Nanobody variants against a Streptomyces antitoxin

The target is a Streptomyces type II toxin-antitoxin system antitoxin of the prevent-host-death family: METTSGSADDLRSGWSPVLTRVRLKAAHHVVTRHGHAAAVLVPAAWHAQAGGTVTDTITAETAVRGLSDLLDRAQGGEHVAVTHRGKPAAVAVPPEWHAQTTSSAPDDRADTTAQAVTDPT

The starting nanobody, numbered sequentially like the target, is: QVQLQESGGGLVQPGGSLRLSCAASGFTLSDSANYWVRQAPEKGLEWVSTIFPDSDTTYYKDSVKGRFTVSRDNAKNTLYLQMNSLKPEDAAQYYCAAPVRIHRRPEYYRGQGTQVTVSS

Computed backbone of the complex, before any changes:
């Protein structure tokens, strides 16, 4: 697993190369804000296999224009998919979820789907 | 009101097929990703498949790849899971799940599930 890191400001100016590496090279990209991890951009396929569930799907244009909002949502626990030409390319995830998911043995991983699913109303 | 209702489960022999349906009301399935999950007795929920708003991007648990197909009919607001070549280990209660943003906070909803039983 290749991991890169950069600030939110760097990402605003270098969005396309970062998204391309996540989409095509399966890189994970840590986005920092004020020196702290605010979100991680992960490949959509990896996210699904890791048991992640998204709460929203937005375009790359929306993500870039509202990057602070995207990072706030990820820090608040949301997983937000970002599309490239209508196809999910990356998912912005909480840094803590990412750390737990990448450091856990498969049997120890929390099933995000199981935790997110509520009883029928 | 938000509701998801699964149907189409039943008893089949190994190698058989079933098609599950999940009808949604009170929200639009294609606004975000949708999921099929399952639970066998005394086990936790297990992810089975994901379908994204574009209806073409799908992901599957490795053990069901090539046998299961997820799809969605946006006009009917209904999610499907075609299950072929069923095995005893596929026996479980199957649920569809989707996030719904009611206020500023998204919540996941699922139905009561539909039972799939595989026995000779």
């Amino acid at each position: 697993m290749e991991t890169t890191s950069g600030s939110a400001d760097d990402l605003r100016s270098g969005w396309s190369p970062v998204l391309t590496r996540v989409r095509l090279k399966a890189a994970h990209h840590v986005v920092t804000r004020h020196g702290h991890a605010a979100a991680v951009l992960v490949p959509a396929a990896w996210h699904a296999q890791a048991g992640g569930t998204v709460t929203d799907t937005i375009t790359a244009e929306t993500a870039v224009r509202g990057l602070s909002d995207l990072l706030d949502r990820a820090q608040g626990g949301e997983h937000v998919a970002v599309t490239h030409r209508g196809k999910p390319a990356a998912v912005a995830v909480p840094p803590e979820w990412h750390a737990q998911t990448t450091s856990s043995a498969p049997d120890d991983r929390a099933d995000t789907t199981a935790q997110a699913v509520t009883d029928p109303t | 009101q938000v509701q998801l209702q699964e149907s189409g489960g039943g008893l089949v022999q190994p190698g058989g097929s079933l098609r599950l349906s999940c009808a949604a009301s009170g929200f639009t399935l294609s606004d975000s990703a949708n999921y099929w999950v399952r639970q066998a007795p005394e086990k936790g929920l297990e992810w089975v498949s994901t379908i994204f708003p574009d209806s073409d991007t799908t992901y599957y648990k490795d053990s069901v790849k090539g046998r299961f197909t997820v799809s969605r009919d946006n006009a009917k607001n209904t999610l499907y899971l075609q299950m072929n070549s069923l095995k005893p280990e596929d026996a479980a209660q199957y649920y569809c799940a989707a996030p719904v943003r009611i206020h500023r906070r998204p919540e996941y909803y699922r139905g009561q599930g539909t039972q799939v039983t595989v026995s000779s």

All structures and binding outcomes here are computed predictions, not measurements.

Does isoleucine in place of the binder's Tyr108, in CDR3, improve complementarity with the target?

Prediction: Yes, binding improves. Tyrosine packs against target Thr53, Thr55, Ala116 and Val117 and hydrogen-bonds to Thr53 and the Val54 backbone. Isoleucine keeps only the Thr53 packing. Elsewhere, binder Ser32 gains a hydrogen bond to target Thr57, while binder Arg101 loses its salt bridge to target Glu78. These contacts do not readily explain the gain. The mutation is carried forward.

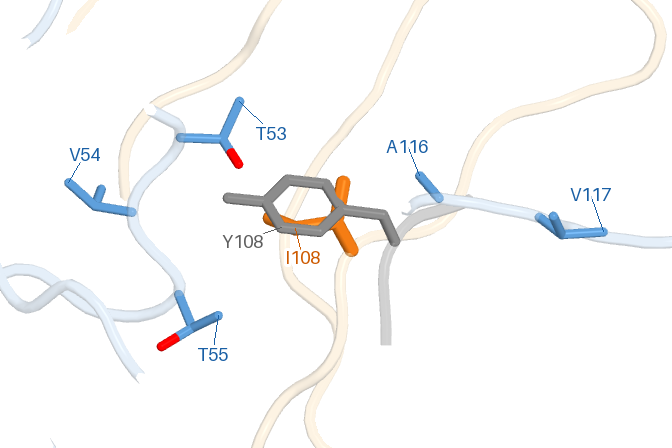
Isoleucine replaces Tyr108 near target Thr53 and Val117, with the old side chain gray, the new one orange and target residues blue. In every panel, a dashed line is a polar contact in that particular model; the discussion ignores those that don't recur across predictions.

Would glutamine in place of CDR3's Tyr109 hurt the binder's grip?

Prediction: Yes, it would weaken binding. Tyrosine rests against target Thr118, which glutamine only grazes. New contacts elsewhere apparently cannot make up for the ring's broad packing surface.

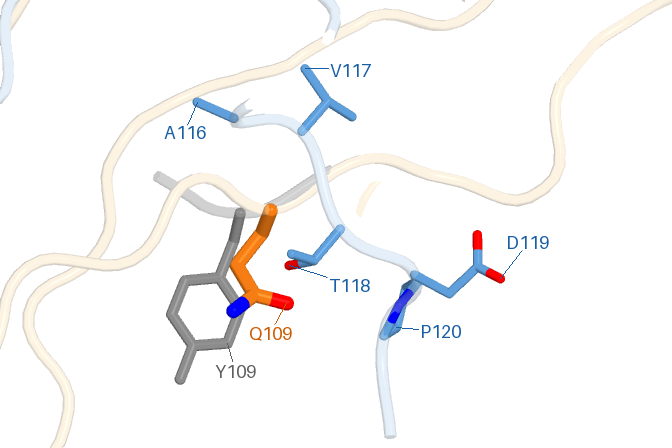
Glutamine replaces Tyr109 near target Thr118, Asp119 and Pro120.

Should asparagine in place of Thr50 and valine in place of Thr57, both in CDR2, go into affinity maturation?

Prediction: No; they seem to undermine binding severely. Position 50 only brushes target Ala48 either way. Valine keeps threonine's contact with target Pro88 and adds Lys87, but binder Asp54 loses its salt bridge to that lysine. Valine resembles threonine without the hydroxyl, so that group may matter, though neither mutation is isolated.

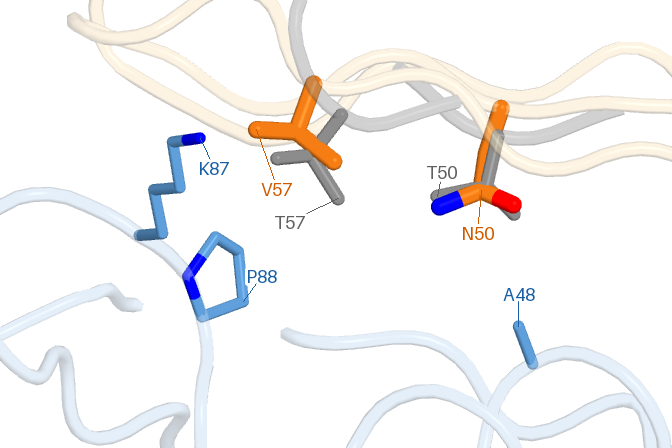
Asparagine and valine replace binder Thr50 and Thr57 near target Ala48, Lys87 and Pro88.

Say we put valine in place of CDR2's Thr57 and histidine in place of CDR3's Pro106. Gain, loss, or no real change in binding?

Prediction: A large loss. The original residues lie against target Pro88 and Thr55, respectively. The variant cannot be placed reliably on the target, so its contacts offer no explanation.

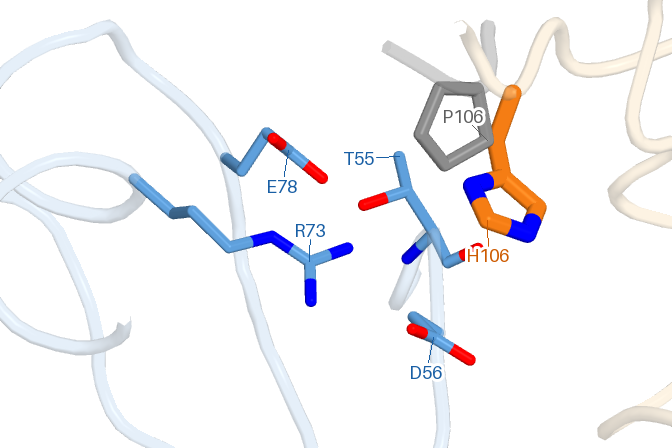
Histidine replaces Pro106 near target Thr55 and Glu78.

In what direction, if any, would valine in place of the binder's Pro106 move binding?

Prediction: Sharply downward. Both residues touch target Thr55, but binder Ser32 loses its hydrogen bond to target Thr57. Proline restricts the backbone, so it may hold CDR3 in a shape that valine cannot maintain.

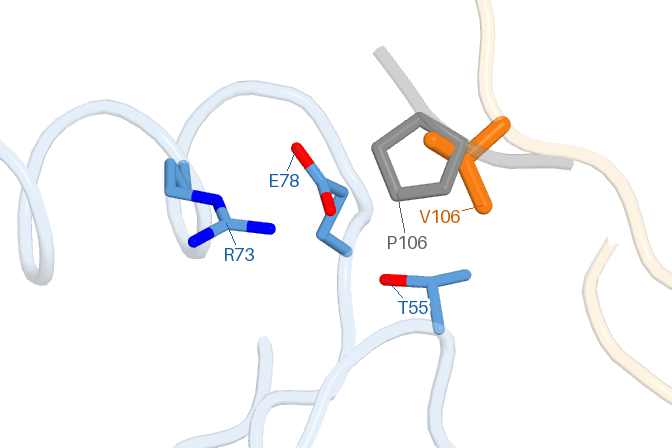
Valine replaces Pro106 near target Thr55, Arg73 and Glu78.

Does asparagine in place of the binder's Tyr109 improve the fit?

Prediction: No, binding worsens. Packing against target Thr118 gives way to a hydrogen bond, and binder Ile108 gains contacts with target Val117 and Thr118. As with glutamine, a smaller amide seems a poor substitute for the aromatic ring.

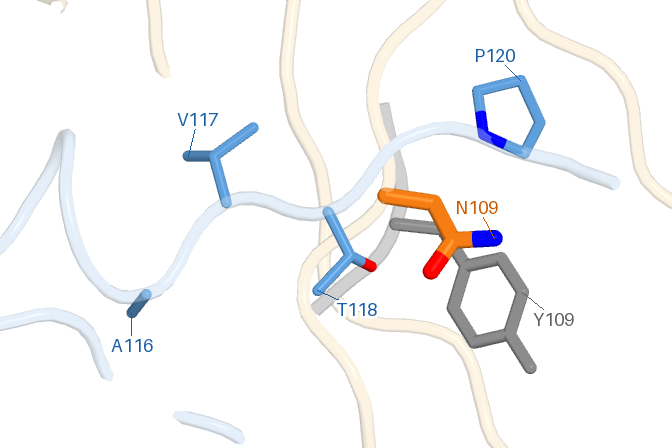
Asparagine replaces Tyr109 near target Val117 and Thr118.

Would isoleucine in place of CDR1's Ser32, with threonine in place of CDR2's Pro53, loosen the binder's hold?

Prediction: Yes, binding would weaken. Isoleucine meets target Thr55 and Asp56 but cannot make serine's hydrogen bond to target Thr57, which binder position 53 still touches. Losing either the hydroxyl or proline's rigidity could be responsible.

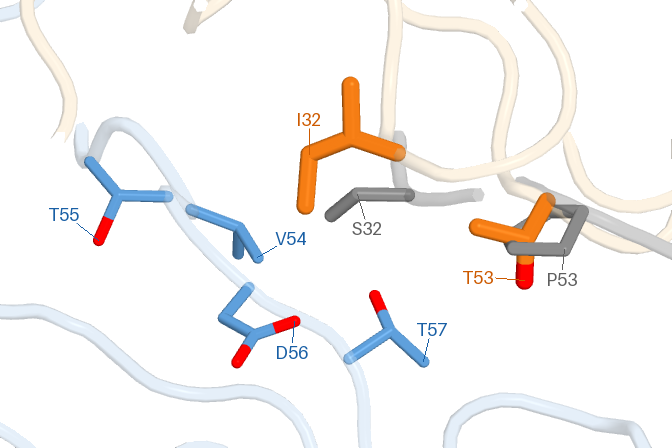
Isoleucine and threonine replace Ser32 and Pro53 near target Thr55, Asp56 and Thr57.

Should isoleucine in place of binder Thr57 and histidine in place of binder Tyr109 be taken forward?

Prediction: No; they seem to damage binding badly. Threonine and tyrosine contact target Pro88 and Thr118, respectively. Without them no dependable complex emerges, and the blame cannot be divided.

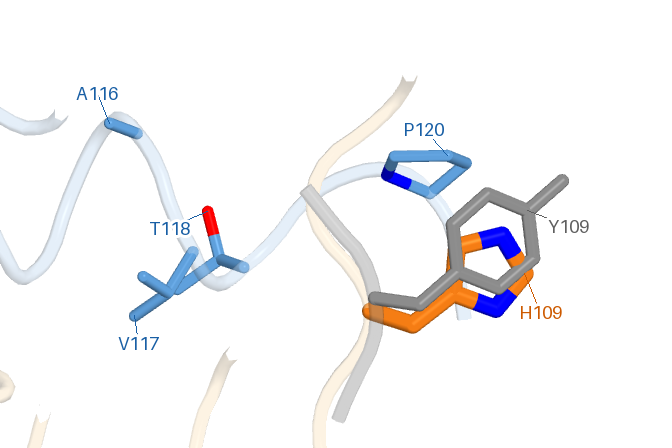
Histidine replaces Tyr109 near target Thr118 and Pro120.

Suppose we put isoleucine in place of CDR2's Phe52. Gain, loss, or no real change?

Prediction: A large loss. Phenylalanine lies against target Pro88, whereas isoleucine makes no lasting contact. Neighboring binder residues Pro53 and Asp54 also lose their packing on target Thr57 and salt bridge to target Lys87, respectively. Aromatic faces pack well against proline, and a shorter, branched side chain probably cannot reach it.

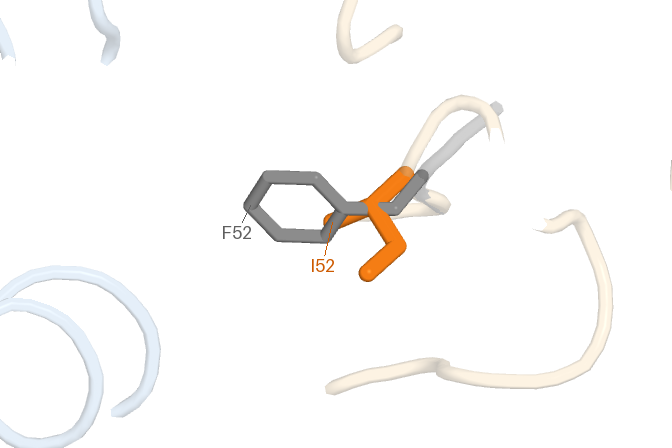
Isoleucine replaces Phe52, with the old binder laid onto the new pose.

Which way, if any, would binding move with leucine in place of binder Thr57 and phenylalanine in place of binder Tyr109?

Prediction: Far downward. The modelled arrangement is too uncertain to show whether the contacts with target Pro88 and Thr118 survive. Keeping a ring at 109 does not rescue this pair, although phenylalanine alone is untested.

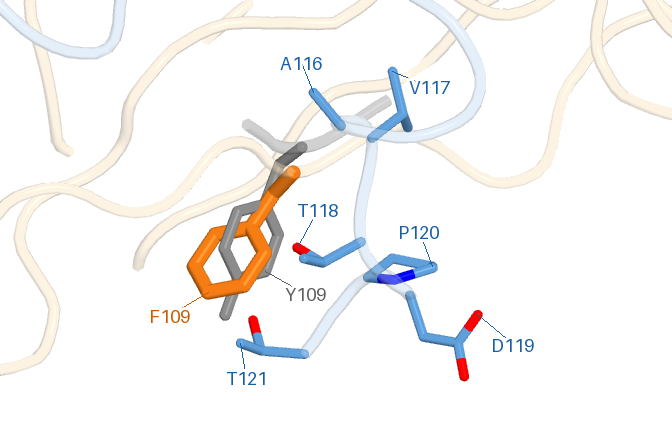
Phenylalanine replaces Tyr109 near target Thr118, Asp119 and Pro120.

Does tyrosine in place of the binder's Phe52 improve complementarity?

Prediction: Yes, binding improves. Tyrosine retains the packing against target Pro88 and also reaches Ala81, while binder Arg105 gains a salt bridge to target Glu78. Preserving the ring while extending its reach seems to suit this patch. The mutation joins Ile108 in the best design so far.

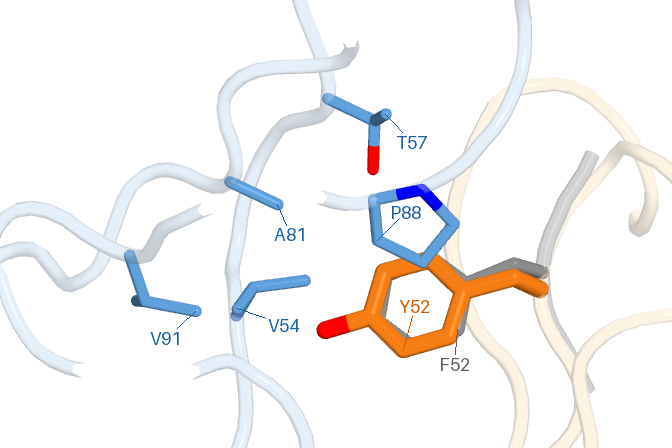
Tyrosine replaces Phe52 near target Val54, Ala81 and Pro88.

Would threonine in place of Tyr52 and tyrosine in place of Asp56, both in CDR2, hurt the binder's grip?

Prediction: Yes, it would weaken greatly. Position 52 lets go of target Ala81 and Pro88, and position 56 loses its faint touch on target Lys87. The binder shifts, taking framework Trp47 off target Ala48 and Gln49. The missing ring at 52 is a plausible cause, but the other mutation may contribute.

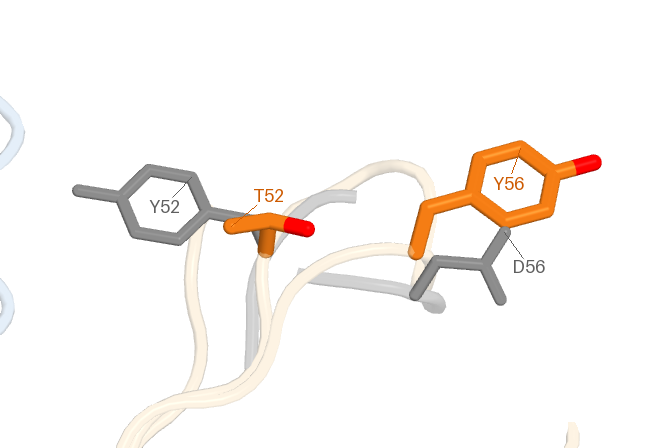
Threonine and tyrosine replace binder Tyr52 and Asp56, with the old binder laid onto the new pose.

Should tyrosine in place of binder Ser32 and valine in place of binder Pro106 enter affinity maturation?

Prediction: No; they seem to undermine binding. Serine touches target Asp56 and hydrogen-bonds to target Thr57, while the bulky tyrosine merely skims Thr55. Valine keeps proline's contact with Thr55, but binder Arg105 loses its salt bridge to target Glu78. Valine is unfavorable alone in the earlier design, so tyrosine's share is unclear.

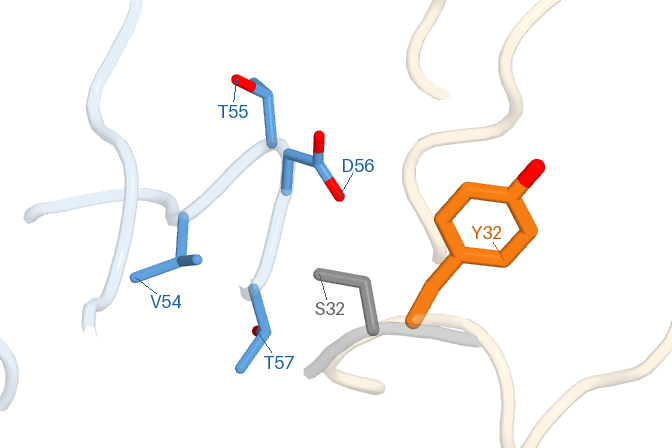
Tyrosine replaces Ser32 near target Thr55, Asp56 and Thr57.

Say we engineer valine in place of CDR1's Ala33 and threonine in place of CDR2's Tyr52. Gain, loss, or no real change?

Prediction: A large loss. Alanine lightly touches target Val54 and Thr57, and tyrosine covers target Ala81 and Pro88. The variant has no trustworthy bound structure. The result fits a need for a ring at 52, without excluding crowding at 33.

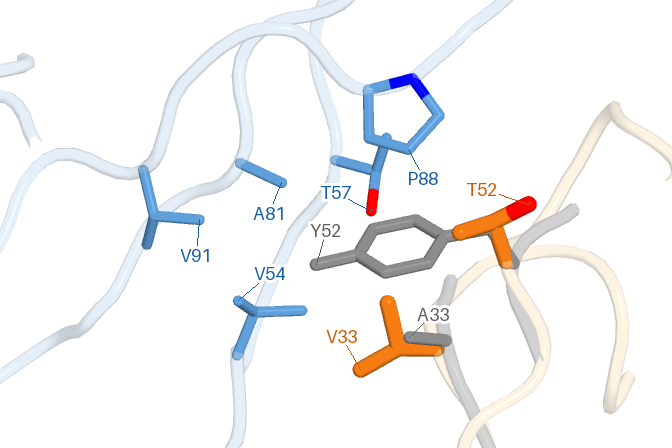
Valine and threonine replace Ala33 and Tyr52 near target Val54, Ala81 and Pro88, with the variant laid onto the earlier design's pose.

In what direction, if any, would arginine in place of the binder's Thr57 move binding?

Prediction: Steeply downward. Threonine sits against target Pro88, but arginine finds no stable partner. The binder moves, and its Ser32 and Pro53 leave target Thr57 while its Tyr59 leaves target Ala44. Arginine's length, and its positive charge near target Lys87, may both be unsuitable. Variants with uncharged replacements also fare badly, though always with a second mutation, so threonine's small, polar shape may be what counts.

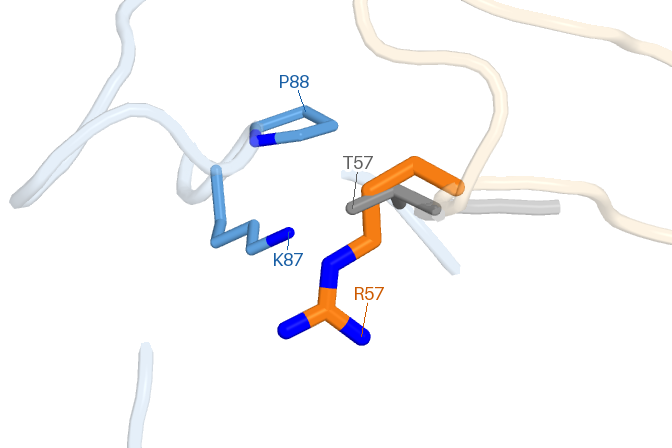
Arginine replaces binder Thr57 near target Lys87 and Pro88.

Does glycine in place of CDR2's Asp54, with lysine in place of CDR3's Arg105, improve the fit?

Prediction: Yes, binding improves. Aspartate's salt bridge to target Lys87 and arginine's to target Glu78 both disappear. Glycine makes no persistent contact, but neighboring Ser55 now hydrogen-bonds to the backbone of target Gly86, and the new lysine to that of target Gly76. Binder Tyr52 and Tyr59 add packing against target Val54 and Pro88, respectively, although binder Ser32 loses its hydrogen bond. Glycine may let CDR2 settle closer, but neither mutation can be credited alone. Both are kept.

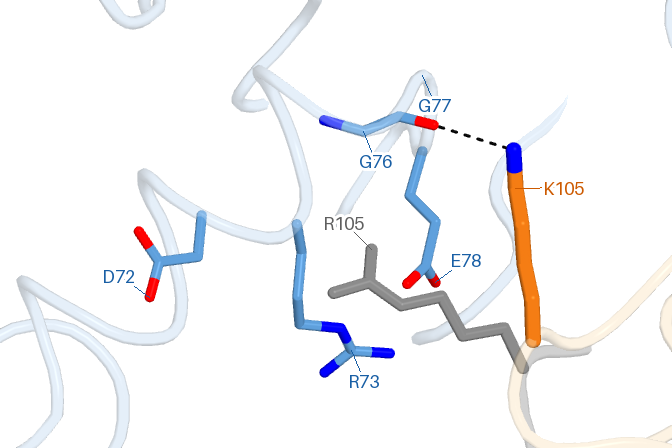
Lysine replaces Arg105 near target Gly76 and Glu78.

The best design overall carries Tyr52, Gly54, Lys105 and Ile108. Its interface is confidently modelled, and it is predicted to bind far better than the start: QVQLQESGGGLVQPGGSLRLSCAASGFTLSDSANYWVRQAPEKGLEWVSTIYPGSDTTYYKDSVKGRFTVSRDNAKNTLYLQMNSLKPEDAAQYYCAAPVRIHRKPEIYRGQGTQVTVSS

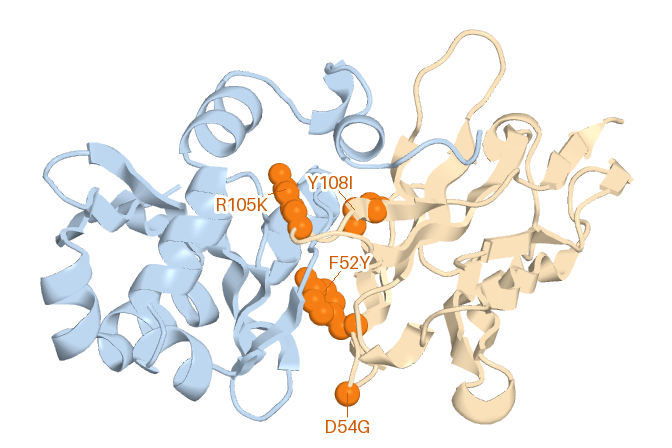
The final complex shows the target in pale blue and the binder in pale orange, with side chains that differ from the start as orange spheres.

What, then, does this target want from a binder? The predictions favor an aromatic residue at binder position 52, preferably tyrosine, against target Val54, Ala81 and Pro88, with a compact threonine at 57 also meeting Pro88. In CDR3 they favor proline at 106 against target Thr55, isoleucine at 108 against target Thr53, Ala116 and Val117, and tyrosine at 109 against target Thr118. Gly54 and Lys105 are favored as a pair, in a design that trades salt bridges for hydrogen bonds to the target's backbone. Binder Tyr35 on target Thr53, and binder Trp47 and Tyr59 on the target helix around Ala48, also support the modelled interface, though no variant tests them.

The predictions argue against removing the ring at 52, and against arginine at 57, valine at 106 and amides at 109. Hydrophobic replacements at 57 and larger residues at 32 also look unfavorable, but that evidence comes only from paired mutations.